Binder variants against ribosome-binding factor A

The target is ribosome-binding factor A from Bacteroidota.

Target sequence: MNNEIESTRQQKIGRQILRDMSDIFSKEAAPLIKGTMVSVTRVRMSPDFSLAKVYLSIFPFERHPEVMKVLEENNWMIRKALGIRVKNQLRIVPELAFYLDDSLEYISEIDKLLKQ

Starting minibinder sequence: SFKRKVFMGYYNIHKNIVQMFPDEEKEIAEKILEHLDEIKDLIDNGQDSEEALDKVLDKIEKQIKKVKDKENREVLFQFLDAVKKAVRIQ

All structures and binding effects described here are computed, and would take experiments to confirm.

With His14→Met + Val75→His in place, the binder is predicted to fall far short of the starting design, which remains the template, the best design so far. In the template, both residues touch target Met37, and Val75 also lies against target Gly35, Thr36 and Phe59. The variant cannot be reliably placed on the target, and neither edit can be blamed alone.

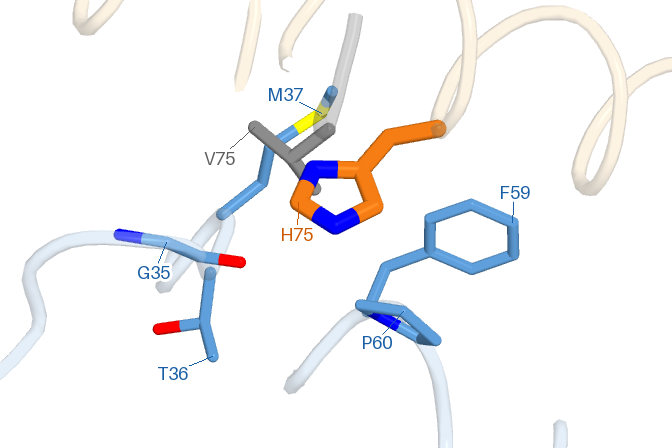
Val75→His near target Gly35, Thr36, Met37 and Phe59, with the old side chain gray, the new one orange and target residues blue. These views use one predicted model apiece and draw its polar contacts as dashes; the text counts only contacts that most of the models share.

The computed effect of Glu71→Asp on binding is neutral, so the template stays. Glu71, in helix 4, rests against target Lys34, whereas the shorter aspartate only grazes target Gly35. That lysine contact may matter little, or small gains along binder helix 1 may offset its loss.

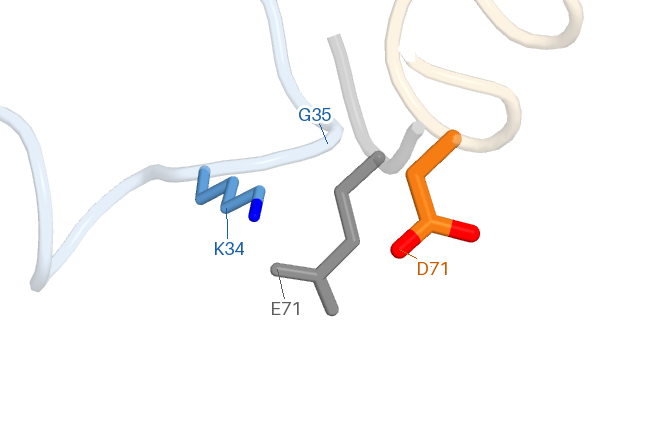
Glu71→Asp beside target Lys34 and Gly35.

Following Tyr10→Val + Asp23→Glu, the modelled complex is less stable. Tyr10, in helix 1, meets target Phe59, but valine only just reaches target Ile110. In helix 2, Glu23 gives up the aspartate's faint contact with target Lys27. Lost aromatic packing is a plausible cause, though the edits are not separated.

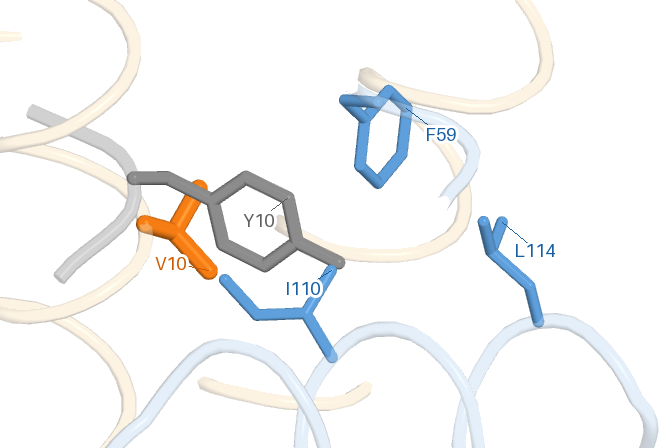
Tyr10→Val with target Phe59, Ile110 and Leu114.

The Asn72→Asp + Phe79→Asp variant is expected to bind far less strongly. In the template's helix 4, Asn72 brushes target Lys34 and Gly35, while Phe79 covers target Met37 and Phe59. The variant has no dependable binding geometry to inspect, but burying a carboxylate against those nonpolar side chains would probably be costly.

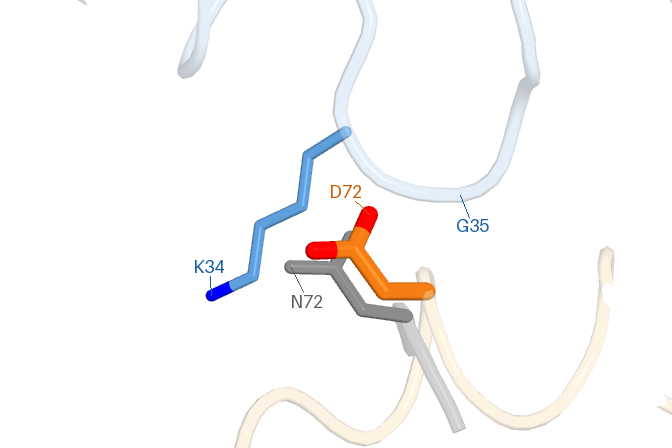
Asn72→Asp near target Lys34 and Gly35, with the variant laid onto the earlier design's pose.

Introduced into helix 4, Ala82→Arg gives a predicted affinity that is greatly improved, and this variant becomes the template. Alanine touches only target Phe59. Arginine keeps that contact, extends to target Leu114 and Lys115, and forms a salt bridge with target Asp111. Its long aliphatic stem and positive tip seem well suited to a nonpolar patch with an acid at its edge. Binder Tyr10 also gains a hydrogen bond to that aspartate, and the backbone of binder Gly9 gains one to target Tyr106.

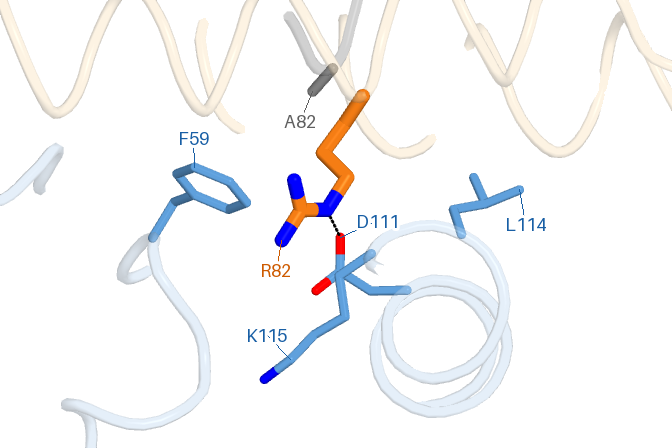
Ala82→Arg among target Phe59, Asp111, Leu114 and Lys115.

With Arg82→Glu in place, the binder is predicted to underperform the template by a wide margin. Glutamate retains only the contact with target Phe59, the salt bridge to target Asp111 disappears, and the binder shifts position. A long side chain alone is apparently insufficient here, and the sign of its charge seems to matter.

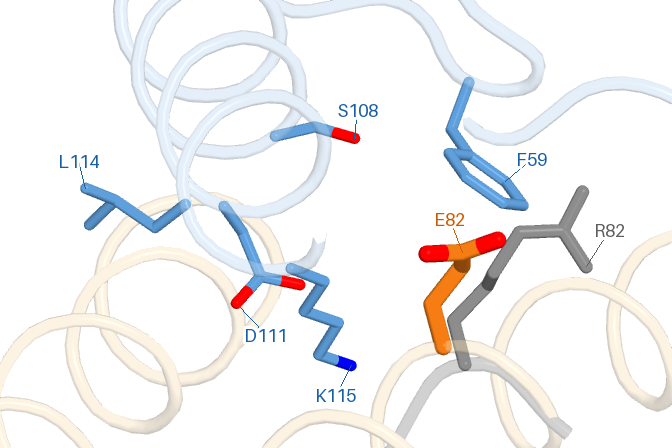
Arg82→Glu among target Phe59, Asp111, Leu114 and Lys115.

The effect of Lys5→Arg + Gln19→Pro on computed binding is a large reduction. Lys5 lies against target Tyr106 and hydrogen-bonds to it through the binder backbone, while arginine hardly reaches it. Gln19 contacts target Val38, while proline only skims that area. Proline lacks an amide hydrogen and may distort the end of helix 1, but its share of the loss is unknown.

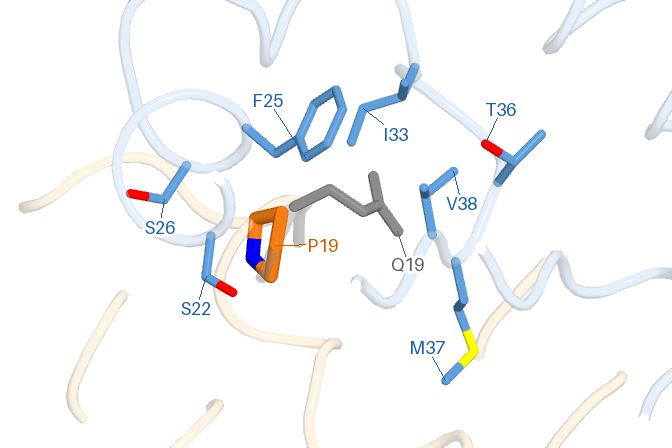
Gln19→Pro near target Ser22, Phe25, Ser26 and Val38.

Following Lys85→Leu, the complex is predicted to be less stable. Both side chains reach from helix 4 to target Leu114, but only lysine can donate a hydrogen bond to its backbone. That polar link seems more useful than added hydrophobicity, although contacts elsewhere also change.

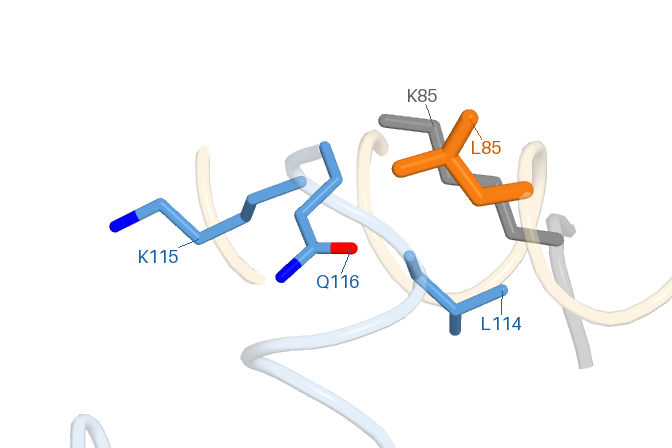
Lys85→Leu beside target Leu114, Lys115 and Gln116.

The His14→Arg variant binds much less strongly in the prediction. Histidine, in helix 1, sits against target Met37, whereas arginine finds no lasting partner, and binder Phe2, Gly9 and Gln78 lose contacts too. A long, charged side chain probably fits this methionine surface less well than the compact histidine ring.

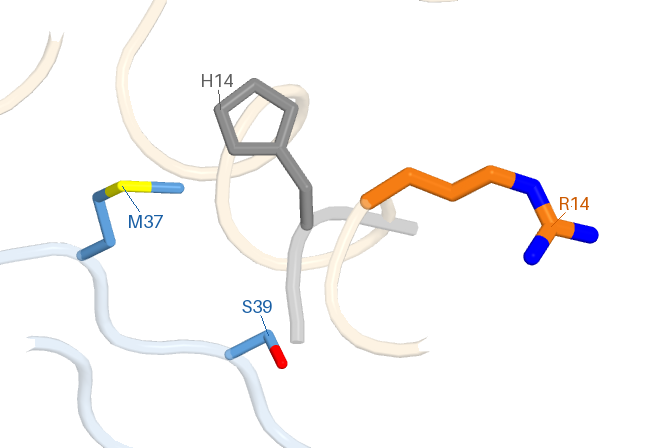
His14→Arg with target Met37 and Ser39.

Introduced together, His14→Ile + Lys85→Tyr leave the predicted affinity severely compromised. They replace the histidine that meets target Met37 and the lysine that bonds to the backbone of target Leu114. No trustworthy arrangement of the complex emerges, so contacts cannot show how the loss divides between them.

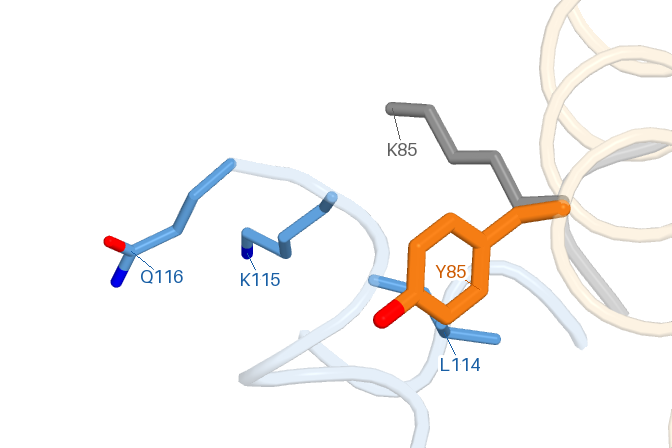
Lys85→Tyr near target Leu114, Lys115 and Gln116, with the variant laid onto the earlier design's pose.

With Ile17→Ala + Met20→Ser in place, the binder is predicted to outbind the template by far, and both edits join Arg82 in the new template. Ile17 has no persistent contact beforehand, and Met20 leans on target Met37. Afterwards, the Ala17 backbone hydrogen-bonds to target Ser39, and Ser20 bonds to the backbone of target Val38. Binder Phe21, Pro22 and Asp23 also engage target Met37, Ala30 and Ser26, respectively. Smaller side chains may let the end of helix 1 settle against the target strand, with the credit belonging to the pair.

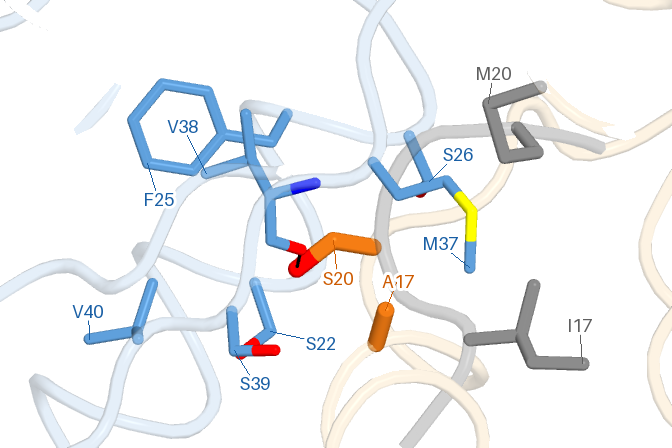
Ile17→Ala + Met20→Ser near target Met37, Val38 and Ser39, with the old binder laid onto the new pose.

Judged against this template, the predicted effect of Tyr10→Phe is neutral, and tyrosine stays. Phenylalanine keeps the packing against target Ile107, Asp111 and Leu114 but cannot hydrogen-bond to the aspartate. This suggests that the ring contributes more than the hydroxyl.

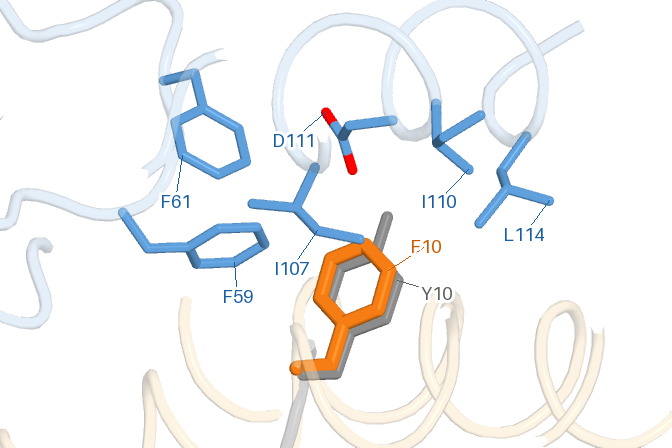
Tyr10→Phe among target Ile107, Asp111 and Leu114.

Following Ala17→Trp, the modelled complex is less stable. Tryptophan presses against target Met37 and Val38, but the hydrogen bond to target Ser39 goes. Binder Ser20 loses its hydrogen bond as well, and binder Ile13 and Phe21 lose packing. The bulky ring probably holds the helix away from the strand.

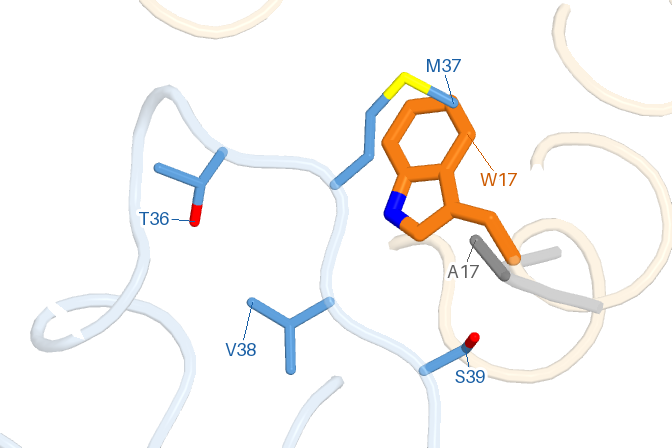
Ala17→Trp beside target Thr36, Met37, Val38 and Ser39.

The Asp69→Glu + Arg82→Glu variant is expected to bind less strongly. Glu69, in a binder loop, still touches target Lys34 but lacks the aspartate's salt bridge. Glu82 stays on target Phe59 while putting a like charge near target Asp111, and binder Tyr10 loses its hold on that aspartate. The result agrees with Arg82→Glu alone, leaving the cost of the loop edit uncertain.

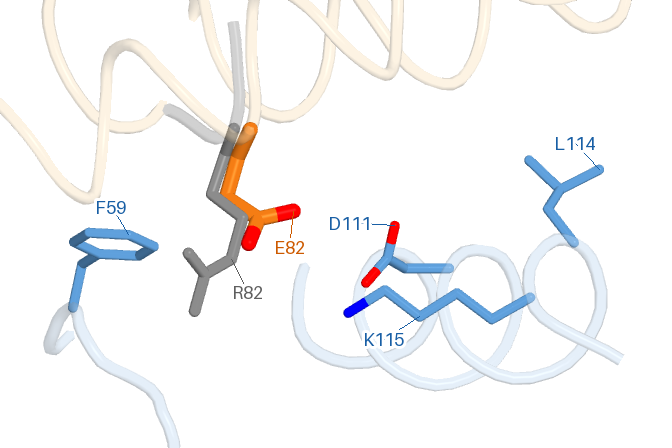
Arg82→Glu with target Phe59, Asp111, Leu114 and Lys115.

Introduced into helix 1, Asn16→His + Gln19→Glu give a computed affinity that is conserved, and the template is unchanged. The Asn16 backbone hydrogen-bonds to target Ser39, which histidine merely brushes. Either residue at binder position 19 makes only glancing contact with target Ser22 and Ser26, which may explain why a charge is tolerated there.

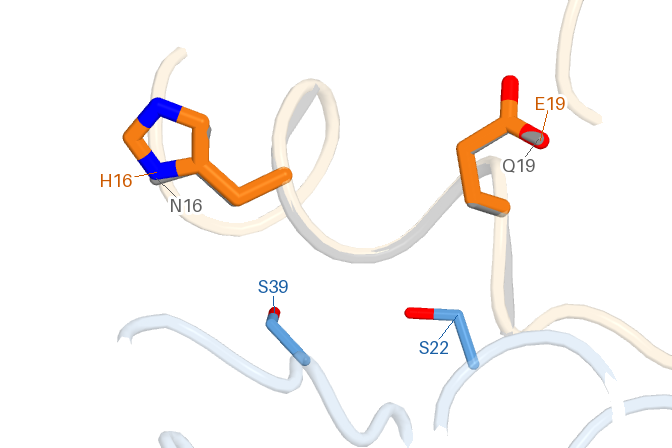
Asn16→His + Gln19→Glu near target Ser22 and Ser39.

With Asn16→Tyr + Ala17→Ile in place, predicted binding falls far below the template's. Both positions lose their backbone hydrogen bonds to target Ser39. Tyrosine scarcely contacts it, while isoleucine spreads over target Met37, Val38 and Ser39, and binder Phe21 leaves the methionine. Crowding at position 17 would fit the tryptophan result, though tyrosine may contribute.

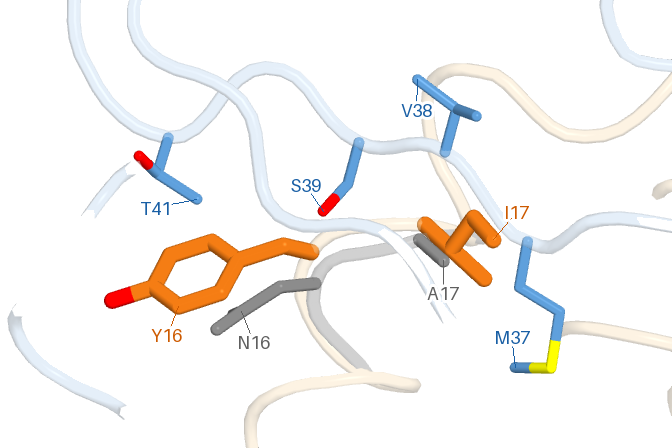
Asn16→Tyr + Ala17→Ile along target Met37, Val38, Ser39 and Thr41.

The effect of Leu76→Lys on modelled binding is neutral, and the edit is not carried forward. Leucine, in helix 4, is only marginally in contact with target Met37, and lysine has no consistent target partner. The position seems peripheral to the interface.

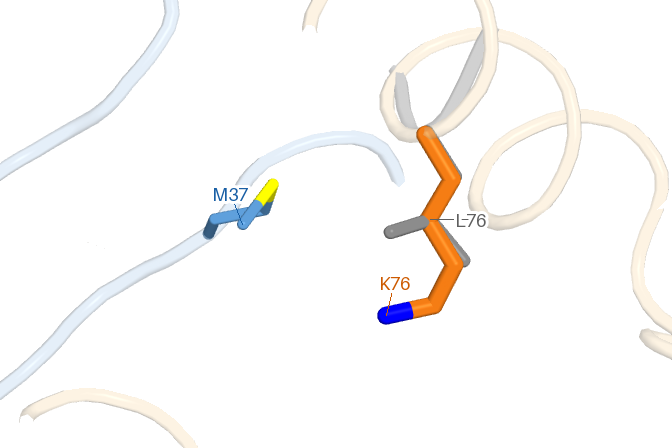
Leu76→Lys near target Met37.

Following Val75→Asn, the complex is predicted to be about equally stable, so valine stays. Valine nestles among target Gly35, Thr36, Met37, Phe59 and Pro60. Asparagine packs less widely, and binder His14 loses touch with target Met37, but the new amide hydrogen-bonds to the backbones of target Gly35 and Phe59. Those bonds plausibly compensate for the lost packing.

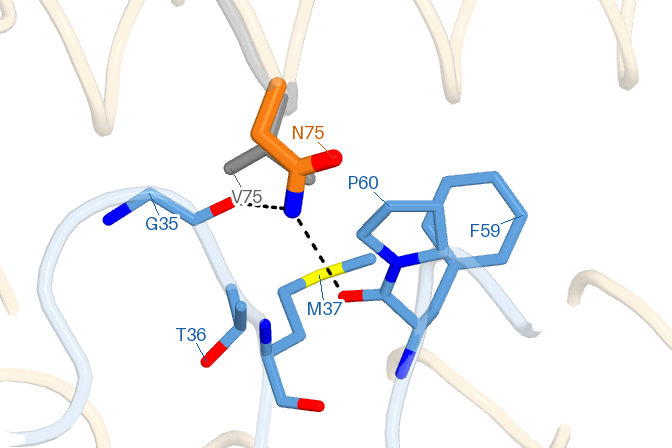
Val75→Asn among target Gly35, Thr36, Met37, Phe59 and Pro60.

The His14→Phe + Ser20→Met variant is predicted to bind less strongly. Phenylalanine keeps the histidine's contact with target Met37. Methionine trades the serine's hydrogen bond for packing across target Ser22, Phe25 and Val38 through Val40, while binder Ile13, Pro22 and Asp23 lose contacts. Bulk at position 20 may undo the close fit, although the edits are not tested separately.

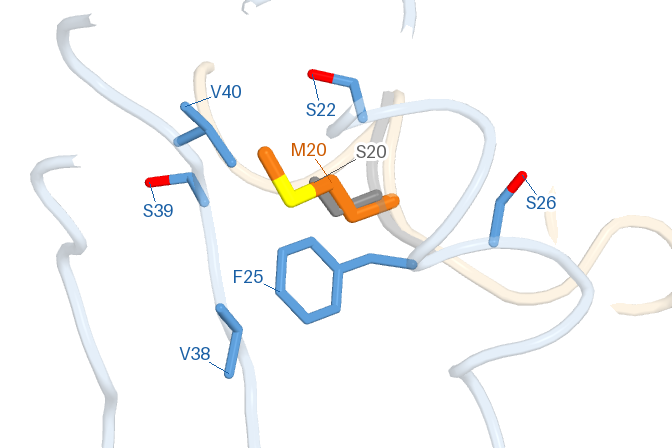
Ser20→Met near target Ser22, Phe25, Val38, Ser39 and Val40.

The best design overall carries Ile17→Ala + Met20→Ser + Ala82→Arg. It is predicted to bind far better than the starting design, and its interface is modelled with confidence.

Final sequence: SFKRKVFMGYYNIHKNAVQSFPDEEKEIAEKILEHLDEIKDLIDNGQDSEEALDKVLDKIEKQIKKVKDKENREVLFQFLDRVKKAVRIQ

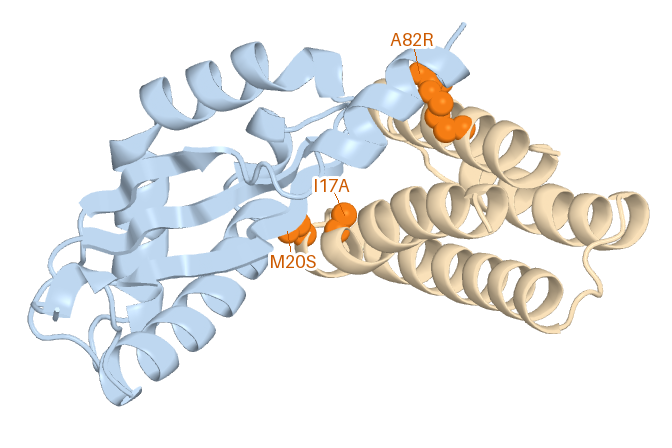
The whole final complex, with the target pale blue, the binder pale orange and the side chains that differ from the start as orange spheres.

The predictions favor a binder that covers target Met37 and Phe59 and makes polar links around them. On helix 4, they favor arginine at position 82 to pair with target Asp111, and lysine at 85 to reach the backbone of target Leu114. Binder Phe79 supplies nonpolar cover, though it is only tested in a paired edit, and position 75 accepts either valine for packing or asparagine for hydrogen bonds.

On helix 1, the predictions favor an aromatic ring at position 10, histidine at 14, and small residues at 17 and 20, where alanine and serine together allow hydrogen bonds to target Ser39 and Val38. Binder positions 71 and 76 tolerate the edits tried, as do 16 and 19 with histidine and glutamate. The clearest things to avoid are an acid at 82, leucine at 85, arginine at 14 and bulk at 17. Paired edits also caution against other replacements of His14, proline at 19, methionine at 20 and aspartate at 79. Along the target strand, a close fit with intact hydrogen bonds is predicted to serve better than extra side-chain packing.